# Side-chain substitutions in a minibinder against a Spirosomataceae Nudix protein

Target, a Nudix hydrolase domain-containing protein from Spirosomataceae: MTDNLQQEIARKYGNKIRVRVCGCLLKDGKILLLRHEGIGPKGHYWNVPGGQPEKGESLKKALLREFEEETHLNVKIGGLLCQREFIQPPLHAIEFYFEVSFLGGEAKLGSDPENVVILSQLKWFSEAEFEQIDPESKPDFLKEYIQFG

Starting minibinder, 83 residues: GAGINFSPAERAYIRRVAERARENPEELDRYIMQLFDLFFSRAAGLSPELIMMALPQFIDAVEELTGDPELVERMREVLRRLQ

Predicted complex (target, then binder):
Amino acid sequence: MTDNLQQEIARKYGNKIRVRVCGCLLKDGKILLLRHEGIGPKGHYWNVPGGQPEKGESLKKALLREFEEETHLNVKIGGLLCQREFIQPPLHAIEFYFEVSFLGGEAKLGSDPENVVILSQLKWFSEAEFEQIDPESKPDFLKEYIQFG
Amino acid sequence: GAGINFSPAERAYIRRVAERARENPEELDRYIMQLFDLFFSRAAGLSPELIMMALPQFIDAVEELTGDPELVERMREVLRRLQ
């Protein structure tokens, strides 16, 4: 039995395919992104709100919950924009990106005390501002699926 | 510095694990597993892209906190073999 360390990590943390839901919220020609501090080659990463569904939770219900938790916004989940696979051992994930519409509230950065990475900023980006983010510091592929208006 | 957000207690834990690893070199991988366990427990809410971006930064943070090149090189080797 080969119980070496990399195999144990893969067994413990890579033993299933993860599902994530993610939301592209556009309002007044701008997309909402959350800045994750201190990671990546440029020291930060801007991502859309999202998370993992809980057992028994539909994808859209999970995304509504994640938006409320991370941004305090009231939103409506629209259609599927795309799906992405992430396969980089030990991790394997399928991610679903949805259109999201603003219903109400003022965006306010939420927190998850269990996260190792600080959410440091919540910001609305115009198309020009989104394009200026370094490709390694954003989900750059979204440029092919979102329409800023 | 390191962009990985550990509390003062977690930083002290990392230093203590590194100290125990130095004191018990034949159990090095056991202590390295404790460090990876800490990372993955704290990274559980992140997207997989962010988890994989954060792993090398975590190892850099361990290097910064401990100054232990043997520990850190073994951690980097384990990460390379994972991929």
């Amino acid at each position: 039995m080969t119980d070496n360390l990399q195999q144990e990590i893969a067994r413990k943390y890579g033993n299933k395919i993860r599902v994530r839901v993610c939301g592209c919220l556009l309002k007044d020609g701008k997309i909402l992104l959350l800045r994750h501090e201190g990671i990546g080659p440029k020291g930060h990463y801007w991502n859309v709100p999202g998370g993992q569904p809980e057992k028994g939770e539909s994808l859209k219900k999970a995304l509504l919950r994640e938006f409320e938790e991370e941004t305090h916004l009231n939103v409506k989940i629209g259609g599927l924009l795309c799906q992405r696979e992430f396969i980089q051992p030990p991790l394997h994930a399928i991610e679903f990106y949805f259109e999201v519409s603003f219903l109400g509230g003022e965006a306010k950065l939420g927190s998850d005390p269990e996260n190792v990475v600080i959410l440091s900023q919540l910001k609305w980006f115009s198309e020009a501002e989104f394009e200026q983010i370094d490709p390694e510091s954003k989900p750059d592929f979204l440029k092919e699926y979102i329409q800023f208006g | 510095g390191a962009g990985i957000n550990f509390s003062p207690a977690e930083r002290a834990y990392i230093r203590r694990v590194a100290e125990r690893a130095r004191e018990n070199p034949e159990e090095l991988d056991r202590y390295i597993m404790q460090l990876f366990d800490l990372f993955f427990s704290r990274a559980a809410g992140l997207s997989p892209e962010l988890i994989m971006m954060a792993l090398p930064q975590f190892i850099d943070a361990v290097e910064e906190l401990t100054g232990d090149p043997e520990l850190v090189e073994r951690m980097r080797e384990v990460l390379r073999r994972l991929q």

The site had two main parts. The target's N-terminal helix, including Leu5, Gln6, Ile9, Lys12 and Tyr13, met binder helices 2 and 4. Binder helix 3 lay across a largely hydrophobic surface, with the target's His36, Ile39 and Tyr45 on one side and Phe86, Pro90 and Leu91 on the other. The binder's N-terminal loop also reached the target around Val116.

All structures here were modelled, and every binding outcome is a prediction from those models, not a measurement. Each variant was built on and compared with the current lead, initially the starting design.

## D29P, F36W, L50F and M53V

Together, these substitutions made the modelled interaction much weaker, and they were dropped. In helix 2, Pro29 touched the target's Met1 where Asp29 had touched Leu5, while Trp36 kept the contact Phe36 had made with the target's Ile9. In helix 3, Phe50 retained the leucine's target partners, His36, Ile39 and Tyr45, and the shorter Val53 met Ile39 instead of Tyr45.

Proline can disturb a helix, and larger aromatics can crowd a fitted interface. Either might have mattered, but no single substitution could be blamed.

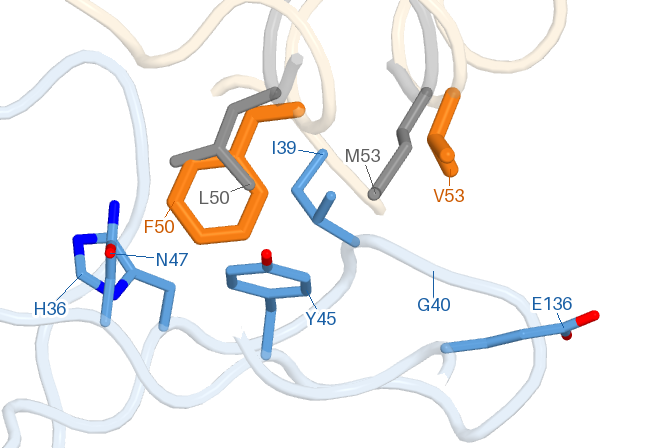
L50F and M53V near the target's His36, Ile39 and Tyr45, with old side chains in gray, new ones in orange and target residues in blue. Throughout, dashed lines are the polar contacts of just the one model drawn; the text follows the consensus of the predictions, so the two can differ.

## I32V, A43T, M52L and R81E

This set was predicted to impair binding and was not kept. Met52, in helix 3, had rested against the target's Phe86, Gln88, Pro90 and Leu91, and the branched Leu52 no longer reached Pro90. Glu81 in helix 4 still touched the target's Gln6, but with its charge reversed. In helix 2, Val32 stayed on the target's Leu5, and Thr43 only grazed Val116, as alanine had.

Losing methionine's flexible reach, or placing an acid near the target's Asp3, could have contributed, though neither was isolated.

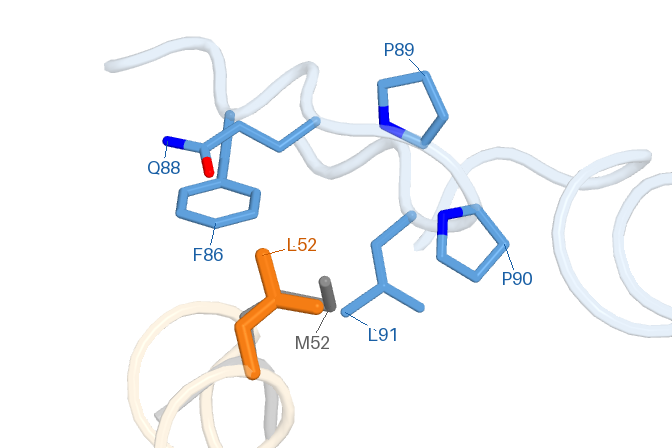
M52L beside the target's Phe86, Gln88, Pro89, Pro90 and Leu91.

## G45H

Predicted binding hardly changed with G45H, so glycine stayed. Binder Gly45, in the loop between helices 2 and 3, had only brushed the target's Arg20 and Asn115. His45 formed a backbone hydrogen bond to Arg20, but that bond did not involve the new ring and brought no evident gain.

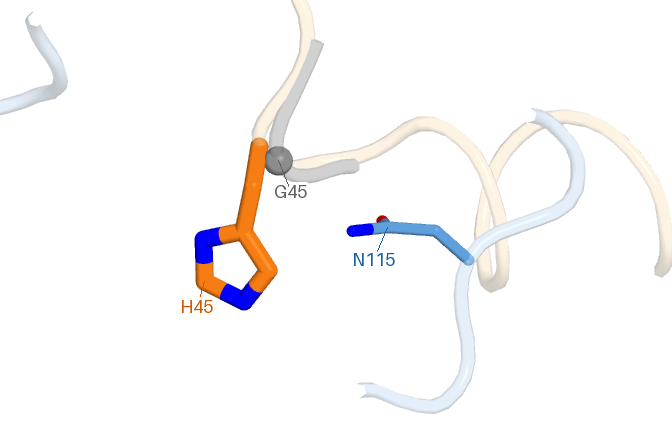
G45H with the target's Asn115.

## I32V

On its own, I32V left the modelled interaction about as strong, and the current lead stood. Valine is one carbon smaller than isoleucine, yet it still reached the target's Leu5 from helix 2. Elsewhere, binder Arg81 gained a salt bridge to the target's Asp3. The result suggested that I32V had not, by itself, caused the earlier set's decline.

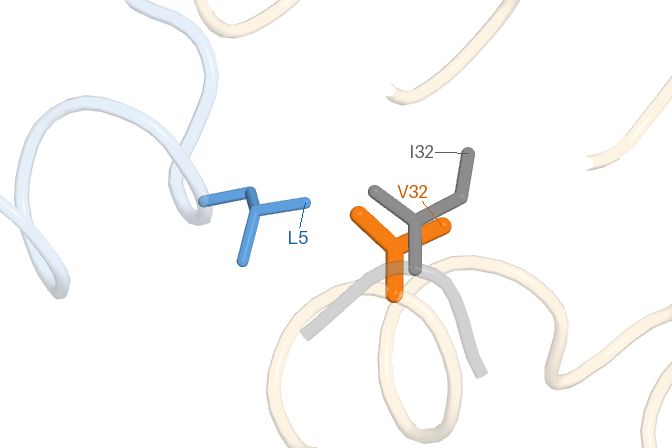
I32V next to the target's Leu5.

## L50R

L50R was predicted to impair binding severely and was discarded. Binder Leu50 had nestled among the target's His36, Ile39 and Tyr45. With arginine, the complex could not be modelled reliably, so there were no new contacts to interpret. A likely explanation is that a long, charged side chain was costly to bury among these rings and aliphatic groups.

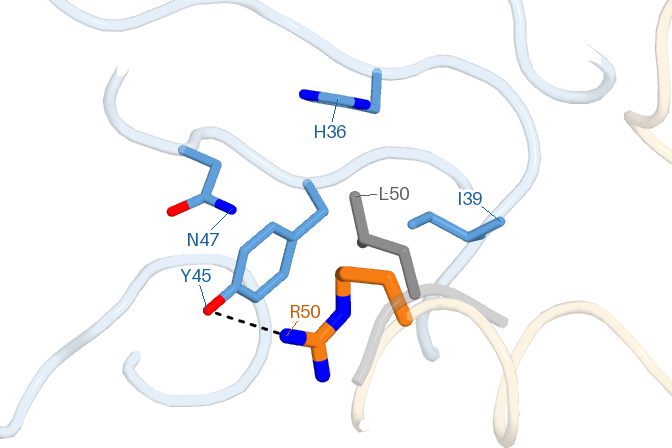
L50R with the target's His36, Ile39, Tyr45 and Asn47.

## P48A

The modelled interaction became much stronger with P48A, and this variant became the current lead. Pro48, at the start of helix 3, had contacted the target's Phe86, Leu91 and Ala93. Alanine kept Phe86 and Leu91 but gave up Ala93. The neighbouring binder Glu49 also ceased to lie close to the target's Glu95, removing a like-charge pairing.

A smaller side chain and a less constrained backbone may have let the helix settle more comfortably. Relief of the repulsion may also have helped. Either way, the predicted gain came without any new partner for position 48.

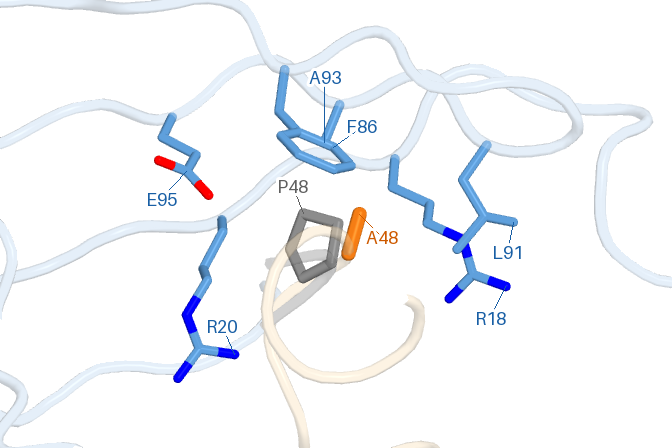
P48A among the target's Arg18, Arg20, Phe86, Leu91, Ala93 and Glu95.

## G3R, I4V, M33K and A43Y

These substitutions were predicted to improve binding, and all were carried forward with Ala48 as the current lead. In helix 2, Ala43 had scarcely reached the target's Val116, whereas Tyr43 lay against Ile39 and Ile118. Binder Leu46 also gained the target's His36, while binder Arg42 lost Val116. In the N-terminal loop, positions 3 and 4 remained marginal, both now skimming the target's Gly38.

Met33, also in helix 2, had covered the target's Leu5, Glu8 and Ile9. Lys33 kept only Leu5 and brought a positive charge near the target's Lys12, which looked unhelpful. The tyrosine ring against two isoleucines was the most plausible source of the gain, but no variant tested it separately.

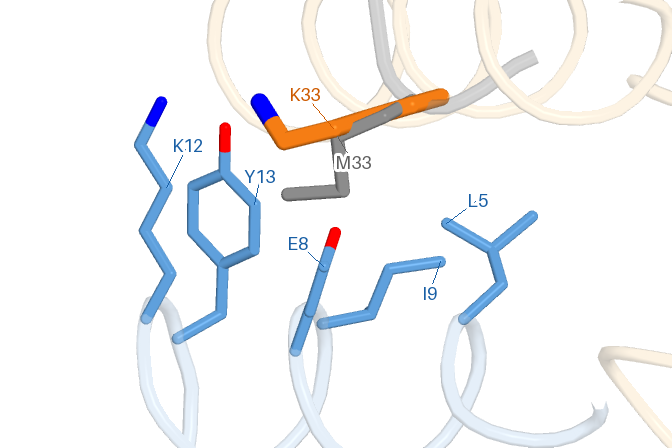
M33K facing the target's Leu5, Glu8, Ile9, Lys12 and Tyr13.

## N5R

N5R made no appreciable difference to predicted binding and was not adopted. Asparagine and arginine at this position in the binder's N-terminal loop both made only glancing contact with the target's Val117. The added charge found no steady partner.

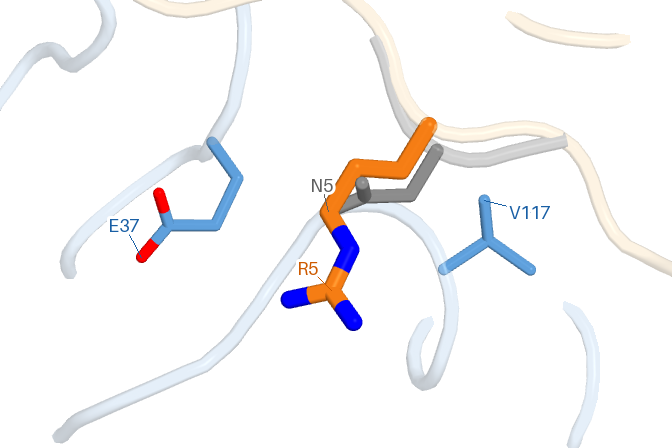
N5R near the target's Glu37 and Val117.

## G45H in the Ala48, Tyr43 background

Here G45H left the modelled interaction essentially unchanged, and glycine was retained. Binder Gly45 already made the backbone hydrogen bond to the target's Arg20, and histidine simply preserved it. Binder Gln57 lost contact with the target's Ile39 and Gly40 at no clear cost. The loop appeared to contribute here through its main chain.

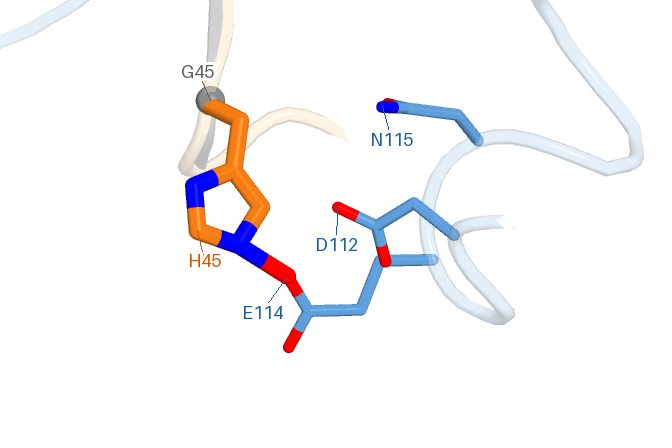
G45H alongside the target's Asp112, Glu114 and Asn115.

## R81L

Predicted binding held steady with R81L, which was not taken forward. Arg81 in helix 4 had touched the target's Asp3 and Gln6 and formed a salt bridge with Asp3. Leucine kept both contacts without the ion pair. Salt bridges at an interface's edge compete with water and often yield little net energy, which may explain why this one was dispensable.

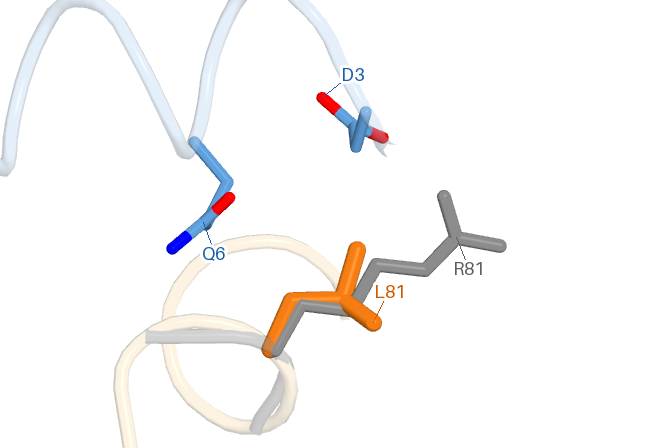
R81L with the target's Asp3 and Gln6.

## A2G

A2G neither strengthened nor weakened the modelled interaction noticeably, so alanine remained. Binder Ala2 had no persistent target partner. Gly2 drifted lightly against the target's Arg35, Glu37, Gly38, Lys42 and Gly43, as might be expected of a mobile terminus.

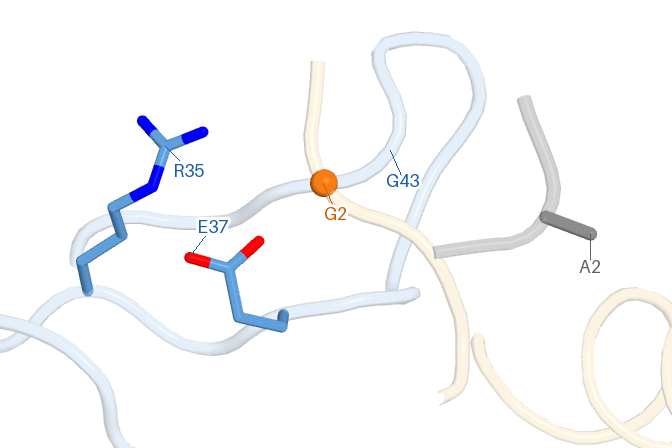
A2G near the target's Arg35, Glu37 and Gly43, with the old binder laid onto the new pose.

## A54L

The modelled interaction got weaker with A54L, and the current lead was kept. Ala54 in helix 3 had only just reached the target's Ile39, and leucine made fuller contact with it. However, binder Leu46 lost the target's His36, and binder Gln57 exchanged its contact with Gly40 for a hydrogen bond to the backbone of Gly38.

The extra bulk may have nudged the surfaces out of their preferred fit. A new hydrophobic contact need not pay for the rearrangement around it.

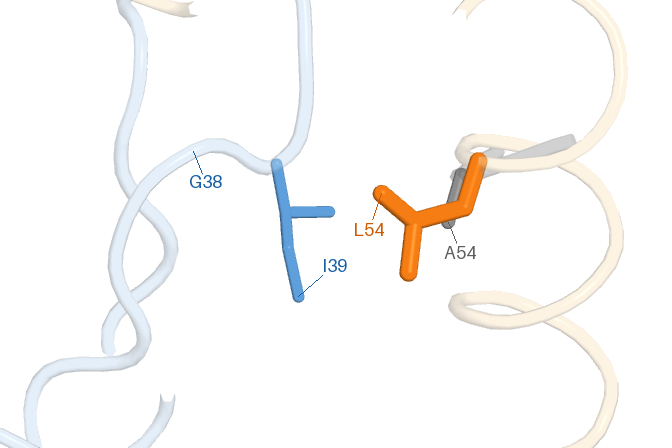
A54L beside the target's Gly38 and Ile39.

## I32V in the Ala48, Tyr43 background

I32V was predicted to bind much like the current lead and was not retained. Valine again preserved the contact with the target's Leu5, and binder Met53 picked up the target's Gly40. Either branched hydrophobic residue seemed adequate at position 32.

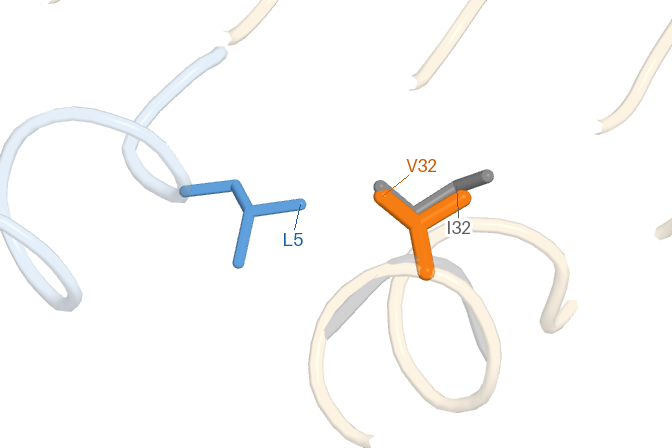
I32V against the target's Leu5.

## R3N

Little changed in predicted binding with R3N, so arginine stayed. Binder Arg3 had skimmed the target's Gly38, while Asn3 rested against Gly43. This suggested that arginine's charge was not needed to sustain the earlier group's gain.

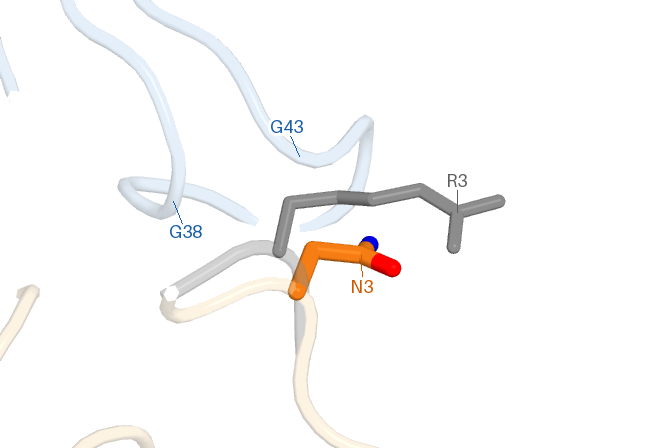
R3N with the target's Gly38 and Gly43.

## N5K

The modelled interaction was about the same with N5K, and the substitution was set aside. Like asparagine and arginine, lysine made only slight contact with the target's Val117. Elsewhere, binder Lys33 gained the target's Glu8, and binder Arg81 lost its salt bridge to Asp3, consistent with that pair being optional.

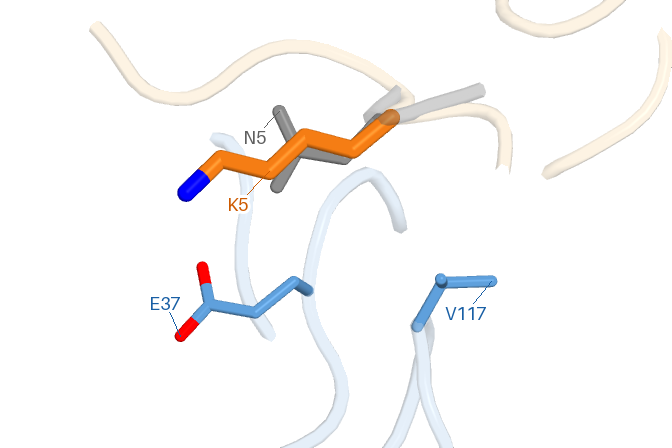
N5K close to the target's Glu37 and Val117.

## D29M, F36I, D37I and Q83Y

A large loss in predicted binding followed these substitutions, and none was kept. In helix 2, Asp37 had formed a salt bridge with the target's Lys12 and a hydrogen bond to Tyr13. Isoleucine could make neither and only grazed Ile9 and Tyr13. Met29 lost the aspartate's contacts with the target's Met1 and Leu5, and binder Ile32 also came off Leu5. Ile36 still met the target's Ile9, while terminal Tyr83, like glutamine, just brushed Gln88 and Pro89.

New contacts, including a salt bridge from binder Lys33 to the target's Glu8, did not compensate. Losing Asp37's polar interactions was a plausible cause, but the whole helix's grip had changed and the effects could not be separated.

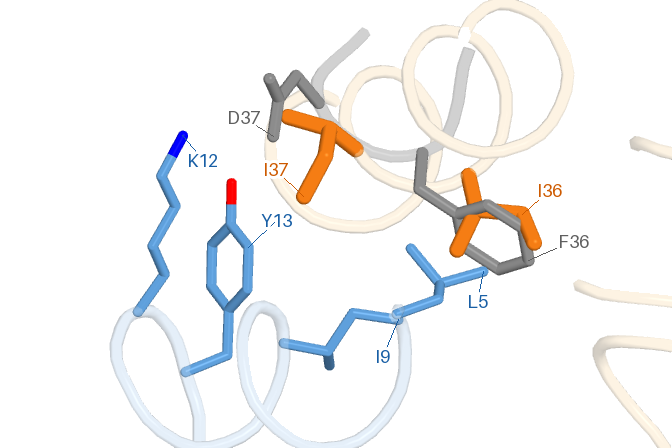
D37I and F36I opposite the target's Leu5, Ile9, Lys12 and Tyr13.

## E49Y

E49Y was roughly neutral for predicted binding and was not adopted. Glu49 in helix 3 had touched the target's Phe86. Tyrosine kept that contact and added the target's Tyr45, but the extra aromatic contact brought no clear benefit.

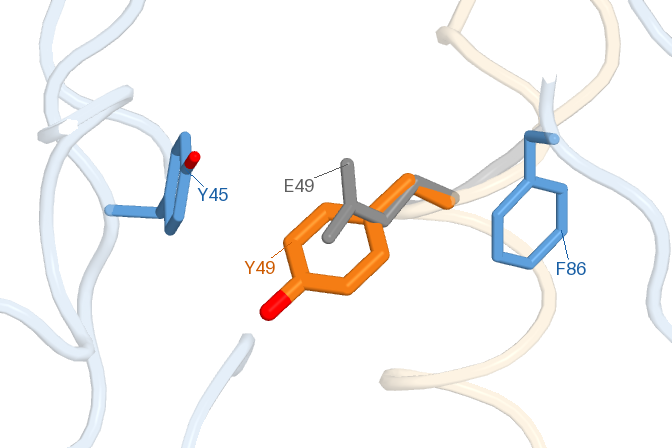
E49Y with the target's Tyr45 and Phe86.

## E49S

With E49S, the modelled interaction also stayed level, and glutamate remained. Even the small serine touched the target's Phe86, and binder Met53 gained Gly40. Position 49 thus accepted acidic, aromatic and small polar side chains. Removing its charge may have offered little because it had already moved away from the target's Glu95 with P48A.

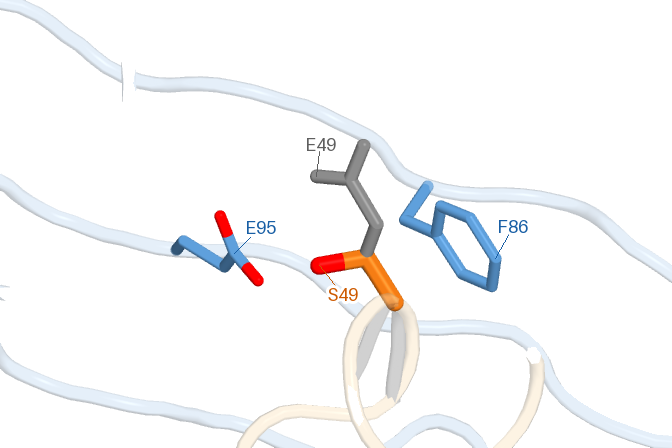
E49S near the target's Phe86 and Glu95.

## The resulting design

The best design overall carried G3R, I4V, M33K, A43Y and P48A: GARVNFSPAERAYIRRVAERARENPEELDRYIKQLFDLFFSRYAGLSAELIMMALPQFIDAVEELTGDPELVERMREVLRRLQ

It was predicted to bind much more strongly than the starting design, and its interface was modelled with confidence.

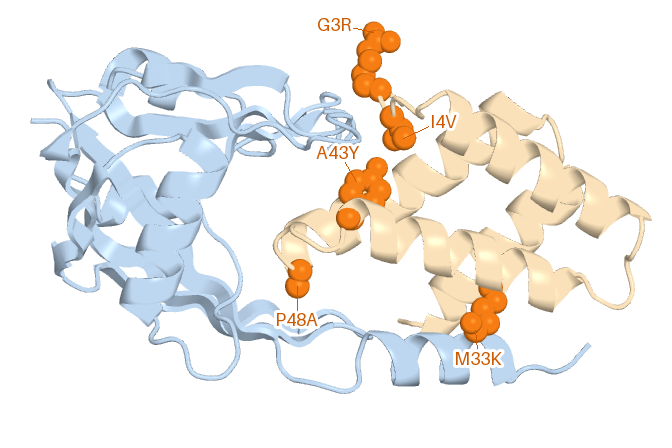
The whole final complex, with the target in pale blue, the binder in pale orange and side chains that differ from the start as orange spheres.

## What this target wants from a binder

The predictions favored a close, uncrowded fit along binder helix 3. That meant alanine over proline at 48, against the target's Phe86 and Leu91, leucine over arginine at 50, among His36, Ile39 and Tyr45, and alanine over leucine at 54. Binder Met52, Met53 and Tyr43 supplied further hydrophobic contact, though their individual value was not established.

Against the target's N-terminal helix, the favored design used hydrophobic side chains at binder positions 32, 36, 78 and 82, with Asp37 pairing with the target's Lys12 and Tyr13. Binder positions 2, 3, 5, 45, 49 and 81 tolerated the single substitutions tried, with no predicted gain.

The predictions argued against a buried charge at 50 and added bulk at 54. Less directly, they argued against replacing Asp29, Phe36 and Asp37 together with aliphatic residues. Overall they favored shape and chemical fit over simply adding contacts.